# Designing a minibinder against a CarD family regulator

An exposed phenylalanine on a β-strand marks this site on a CarD family transcriptional regulator from Bacillota. The starting design, a minibinder of 80 residues, pairs its second strand with that target strand and lays its first helix beside a neighbouring loop.

Target sequence: MFQVGEYIVCDHNGVCKVLGIAEMPELKKDILYYQLEPVYSKGSRIFVPVDSDKLVLRRVSSEEEVEALLDEIPSIETMWISNEKKREEEYREVARRYECREWVKIIKTIYLRKKSRRLEGKKITYIDEKYMKLAEDNLYGEISIPLHLTPDKVEKFIRERINKAAVSVIEE

Starting binder: DDDDRIFDVFVRVSADSDGDREEVFREALRRIKSFLNKGLEVLFVKLSRNDDGTVDVRFRLYADDEIDEFFISDFFDRFR

All structures and binding effects here are computed by a model, and none is measured. Each variant is built on and compared with the template, the best design up to that point. Substitutions always refer to the binder.

## The third strand and outlying positions

Think of R60K as a neutral substitution for predicted binding. Binder R60, on the third strand, forms a salt bridge with target D11, while the shorter lysine only grazes target H12. That salt bridge appears dispensable here, and the template keeps arginine.

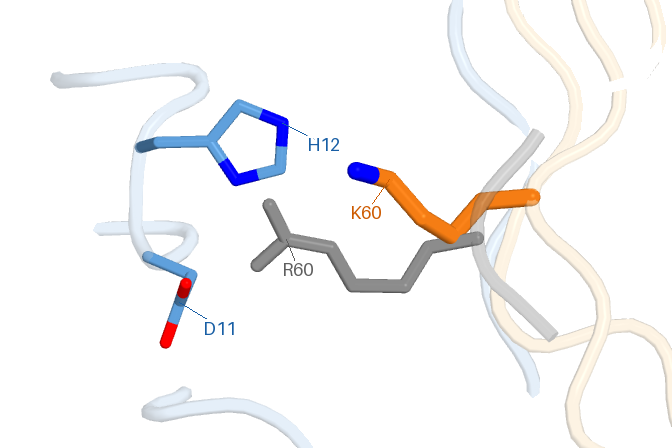
R60K near target D11 and H12, with the old side chain in gray, the new one in orange and target residues in blue. Each close-up shows one of several predicted models, with close polar atoms joined by dashes; some don't hold up in repeat predictions, and the text doesn't count them.

Under G39Y and Y62W together, the modelled interface becomes neither stronger nor weaker. Loop position 39 stays clear of the target with either residue. At position 62, tryptophan rests against target K54 as tyrosine does, so the larger ring seems to add little. Neither substitution is kept.

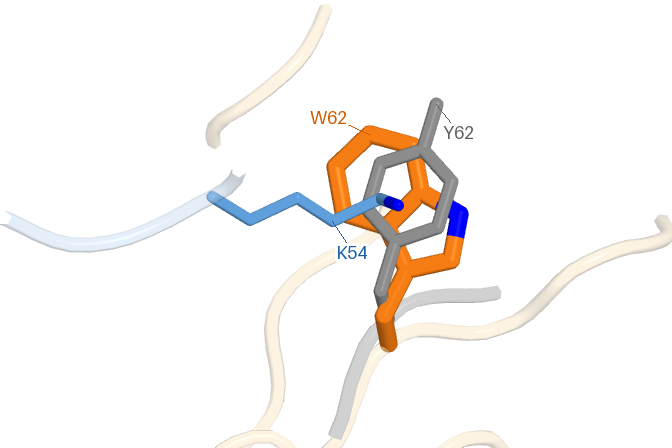
Y62W beside target K54.

Carrying G39Q, the binder is predicted to bind about as well as the template. Glutamine finds no lasting partner on the target, just as glycine and tyrosine find none. Binder L36 loses touch with target L27 at no evident cost, and glycine stays.

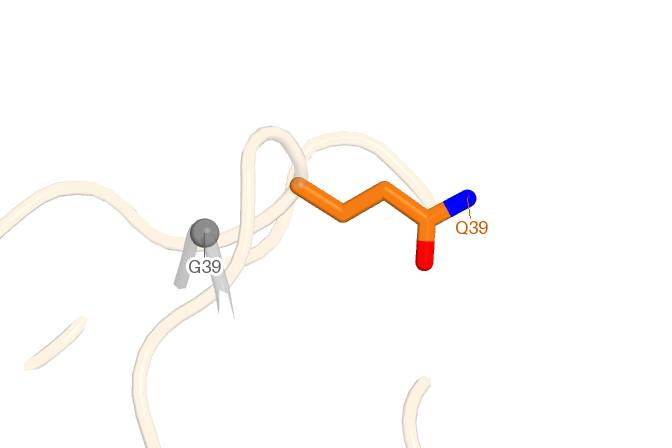
G39Q, with the old binder overlaid on the new pose and no target residue near enough to draw.

## The paired strand and the helices

Think of E22V with V45Y as a large downgrade to predicted binding. Binder V45 lies in the paired strand, hydrogen bonding through its backbone to target F47 and touching target L27. Tyrosine keeps both contacts and also presses against target M24 and F47, while binder F25 shifts from target R45 toward E26 and L27.

On the first helix, E22 only brushes target R45, and valine only brushes target E26. A bulky ring at position 45 may be pushing the helix out of place, but the effects of the two substitutions cannot be separated.

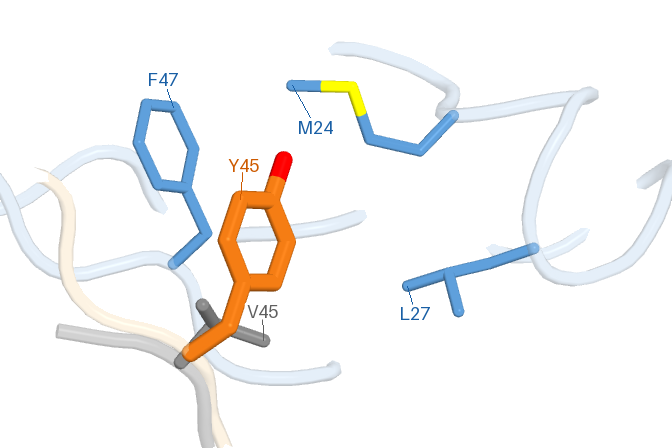
V45Y among target M24, L27 and F47.

Under D77R, the computed interface is essentially unchanged in strength. This position on the second helix engages the target with neither side chain, which probably explains why reversing its charge matters so little. The template remains the starting design.

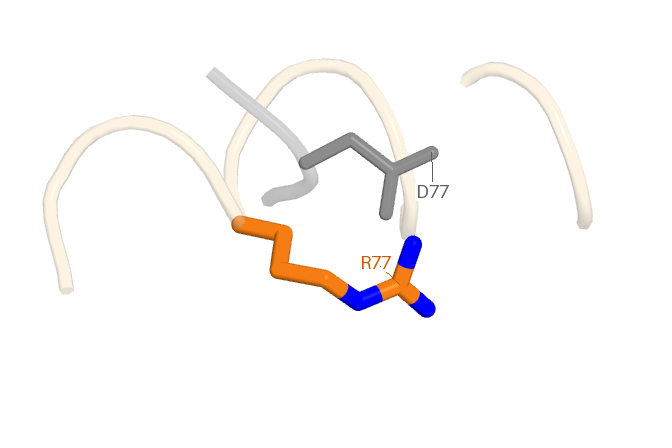
D77R, with the old binder superposed on the new pose and no target residue within drawing range.

Carrying E22D and K46F, the design is predicted to be a stronger binder than the template. Where E22 skims target R45, the shorter aspartate makes a hydrogen bond to target Q35. On the paired strand, K46 touches target I46, whereas phenylalanine spreads across target P38, S44 and I46.

Binder R21 also gains contact with target G43 and binder R26 with target M24, although binder S48 loses its hydrogen bond to target S44. A ring plausibly covers the largely nonpolar proline and isoleucine patch better than lysine does, but neither substitution is tested alone. Both enter the template.

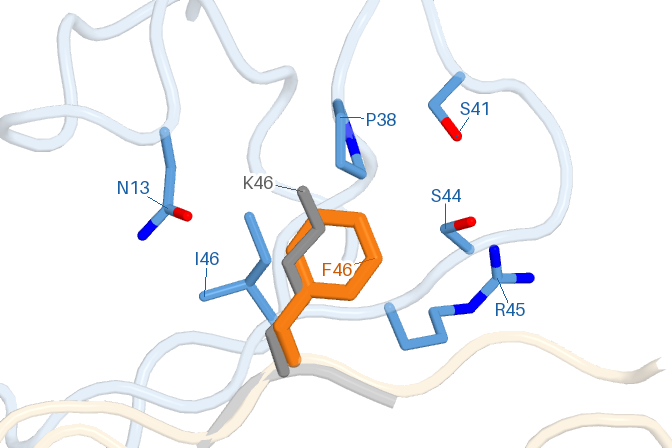
K46F with target N13, P38, S41, S44, R45 and I46.

Think of L29F with V45M as a major setback for modelled binding. On the first helix, L29 lies against target E26 and L27, and phenylalanine extends this to target M24. Methionine at position 45 preserves the backbone bond to target F47 but trades valine's contact with target L27 for one with the F47 ring.

Binder R21 and F25 meanwhile let go of target G43 and R45, respectively. Both variants that enlarge V45 fare badly, which suggests limited room between helix and strand, though each carries a second substitution.

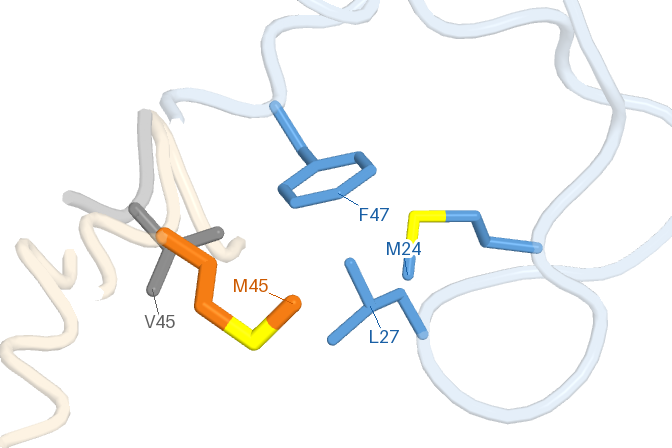
V45M next to target M24, L27 and F47.

Under S48D, the predicted interface becomes much weaker. In the template, binder S48 has only slight contact with target S44, and aspartate turns this into a hydrogen bond. Elsewhere, binder R21 loses its bond to the backbone of target G43, and binder R30 loses a salt bridge with target E26. A carboxylate may be costly to bury against this tight turn, but the contacts do not settle the cause.

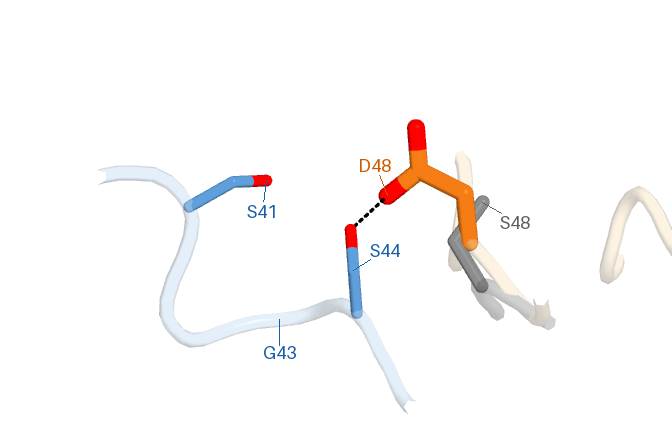
S48D alongside target S41, G43 and S44.

## The flanks of the paired strand

Carrying R60I, the binder is expected to bind far more weakly than the template. Here R60 forms a salt bridge with target D11 and a hydrogen bond with target H12, while isoleucine engages neither. Binder R26, R30 and E41 also lose contacts. Since lysine gives up the salt bridge without penalty, that loss alone is an unlikely explanation, and the short, β-branched shape of isoleucine may matter.

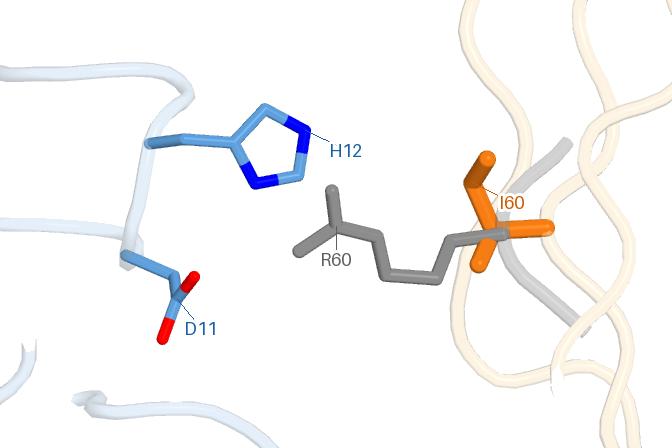
R60I near target D11 and H12.

Think of K33S as an upgrade to predicted binding. On the first helix, K33 leans against target E26, whereas serine hydrogen bonds to that residue's backbone. A small hydroxyl group probably suits this close approach to the target loop better than a long, flexible lysine. Binder F44 gains contact with target V48, while binder L29 parts from target L27 and binder R60 from target D11. K33S joins the template.

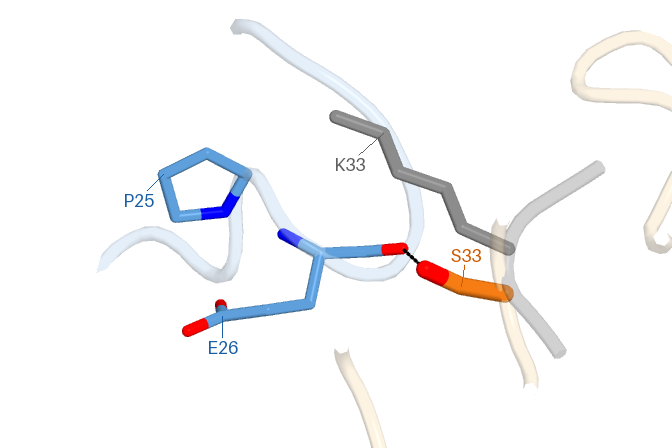
K33S beside target P25 and E26.

Under D22E and L47Q, the modelled interface weakens sharply. Binder D22 now holds a hydrogen bond to target Q35 and a salt bridge with target R45, and the longer glutamate keeps neither. Glutamine at position 47 retains the backbone bond to target R45 but gives up leucine's contact with target F47.

Binder F25 also moves off target R45. Poorer polar geometry and the loss of a hydrophobic partner for the exposed ring could both contribute, so the template keeps D22 and L47.

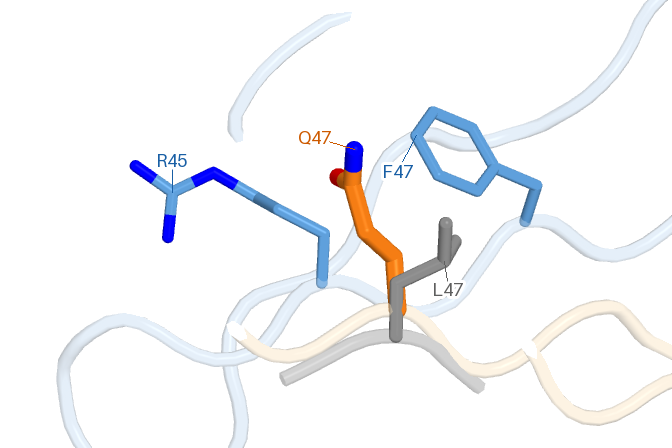
L47Q with target R45 and F47.

## The rim and the lysine loop

Carrying I6R and L36E, the design is a weaker binder than the template in the prediction. Neither I6, on the first strand, nor L36, in a loop, holds on to the target in the template. Arginine adds a hydrogen bond to the backbone of target K54, and glutamate adds a salt bridge with target K28. However, binder D22 loses its salt bridge with target R45 and binder F44 leaves target V48, so the gains at the rim may come at the expense of more central contacts.

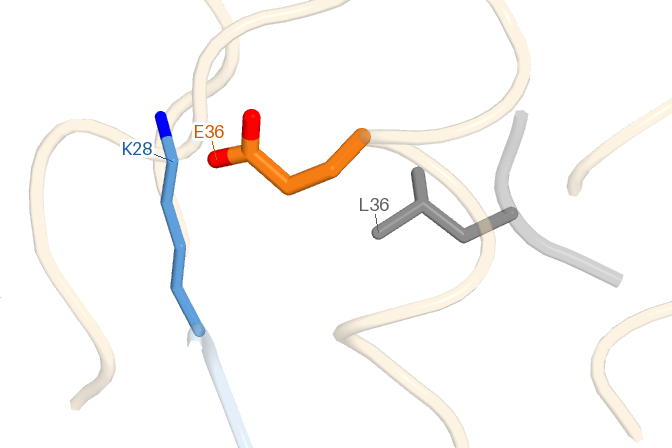
L36E by target K28, with the old binder overlaid on the new pose.

Think of A15L with V24S as a downgrade to computed binding. Neither loop position 15 nor helix position 24 engages the target, before or after. Binder S33 loses its bond to the backbone of target E26, while binder R60 regains target D11. Any effect is presumably indirect, perhaps through the binder's own packing, and the contacts leave it largely unexplained.

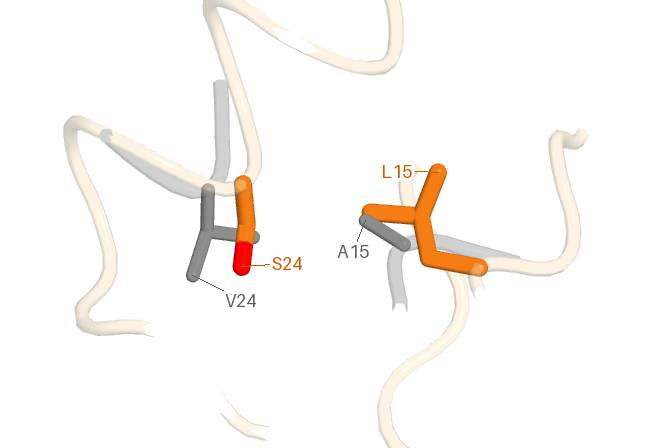
A15L and V24S, with no target residue close enough to show.

Under D3Y and Y62F, the interface is predicted to become weaker. Binder D3, near the N-terminus, has marginal contact with target R92, and tyrosine makes no lasting contact there. Phenylalanine at position 62 lies against target K54 just as tyrosine does. Binder S33 again loses its bond to target E26, and binder E41 no longer rests against target K54. This variant alone cannot show which substitution is responsible.

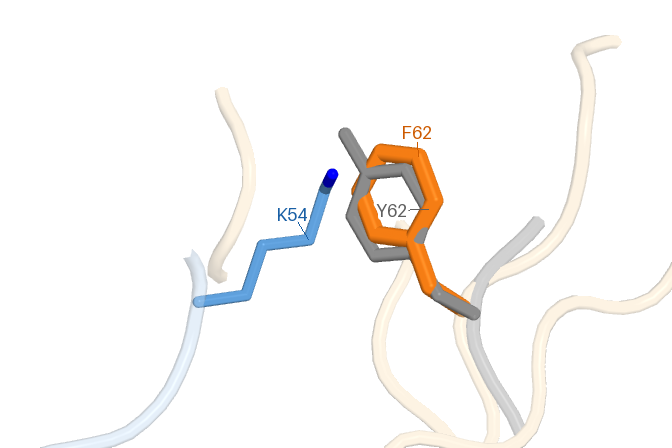
Y62F against target K54.

Carrying I6R alone, the binder is expected to bind less well than the template. Arginine reaches target K54, which isoleucine does not, touching it and bonding to its backbone. Binder S33 and F44 lose their contacts with target E26 and V48, respectively. Reaching for K54 may shift the binder or bring like charges too close. I6R could therefore account for the decline seen when it is paired with L36E.

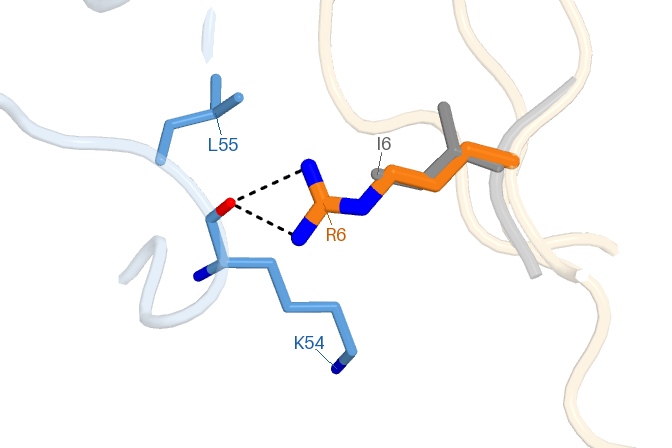
I6R near target K54 and L55.

Think of Y62F by itself as neutral for predicted binding. The ring still meets target K54, so the hydroxyl appears unnecessary. This points to D3Y, alone or in combination, as the likelier source of the earlier pair's decline. The template retains tyrosine.

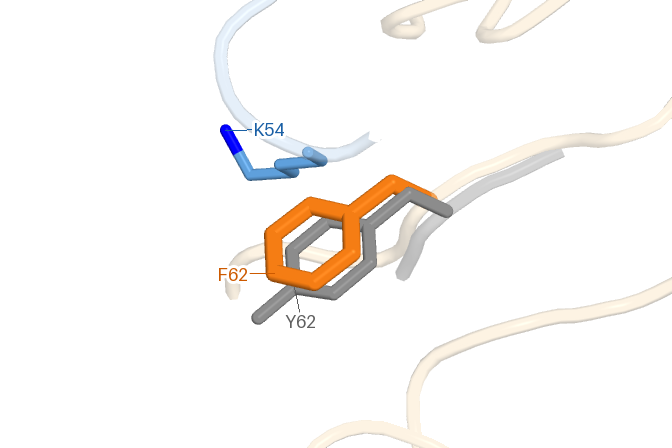
Y62F on its own, next to target K54.

## The nonpolar patch and the strand's turn

Under F44L and R60L, modelled binding stays about level with the template. Binder F44 touches target H12, N13, I46, V48 and L55, while leucine keeps only I46 and L55. At position 60, leucine replaces arginine's hydrogen bond to target H12 with nonpolar contact to target L55.

The second leucine may make up for surface that the first leaves uncovered. Position 60 evidently need not be charged in this setting, in contrast to what R60I alone might suggest. Neither substitution is kept.

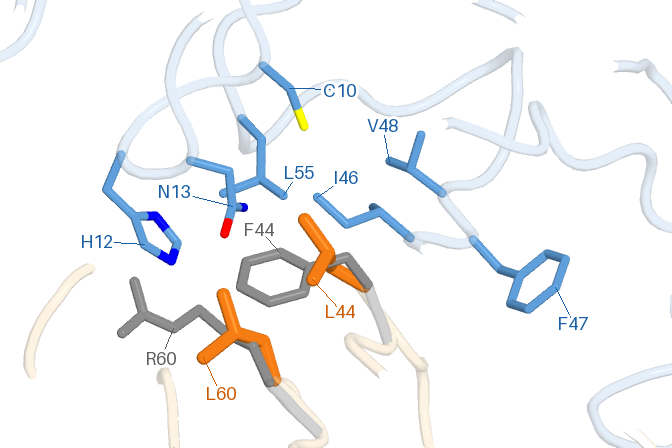
F44L and R60L with target C10, H12, N13, I46, F47, V48 and L55.

Carrying R21Q, the design is predicted to bind more weakly than the template. Binder R21, on the first helix, rests against target G43 despite lying near the like charge of target R45. Glutamine removes that pairing and hydrogen bonds to the G43 backbone, but the snug contact with G43 goes, as does the bond from binder S33 to target E26. Arginine's contribution to seating the helix may outweigh any repulsion.

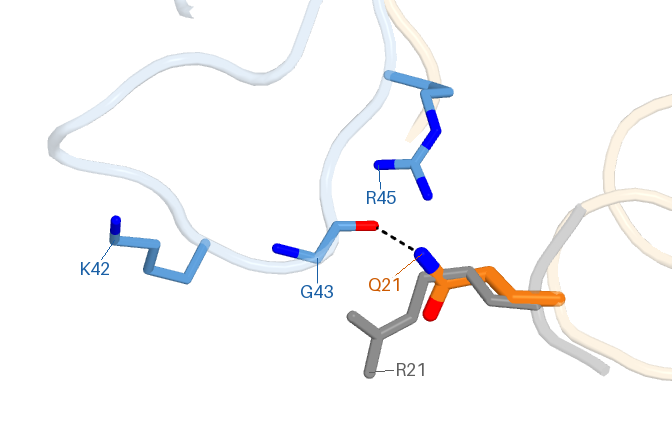
R21Q near target K42, G43 and R45.

## What the target wants from a binder

The best design carries E22D, K46F and K33S. It is predicted to bind far better than the starting design, with a confidently modelled interface.

Final binder: DDDDRIFDVFVRVSADSDGDRDEVFREALRRISSFLNKGLEVLFVFLSRNDDGTVDVRFRLYADDEIDEFFISDFFDRFR

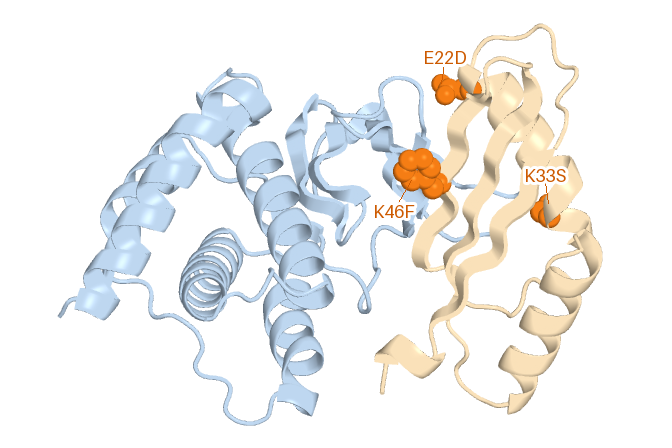
The final complex, with the target in pale blue, the binder in pale orange and side chains that differ from the start as orange spheres.

The predictions favor a paired strand in which binder V45 and L47 bond through their backbones to target F47 and R45. They favor compact valine at position 45, hydrophobic leucine at 47 and, alongside D22, phenylalanine at 46 over target P38 and I46. Binder L43 and F44 cover target L55, with leucine tolerated at 44 when position 60 is also leucine. Tyrosine, phenylalanine and tryptophan all appear acceptable at 62, against target K54.

On the first helix, the models favor arginine at 21 against target G43, short aspartate at 22 for target Q35 and R45, and serine at 33 for the backbone of target E26. Binder F25, R26 and L29 complete that face, while positions 39 and 77 appear to offer little.

The predictions disfavor aspartate at 48, isoleucine at 60, arginine at 6 and glutamine at 21. With less certainty, because they come in pairs, they also disfavor larger residues at 45, a polar residue at 47, tyrosine at 3 and the combination of A15L and V24S. A new hydrogen bond or salt bridge is no assurance of better predicted binding, especially when established contacts loosen elsewhere.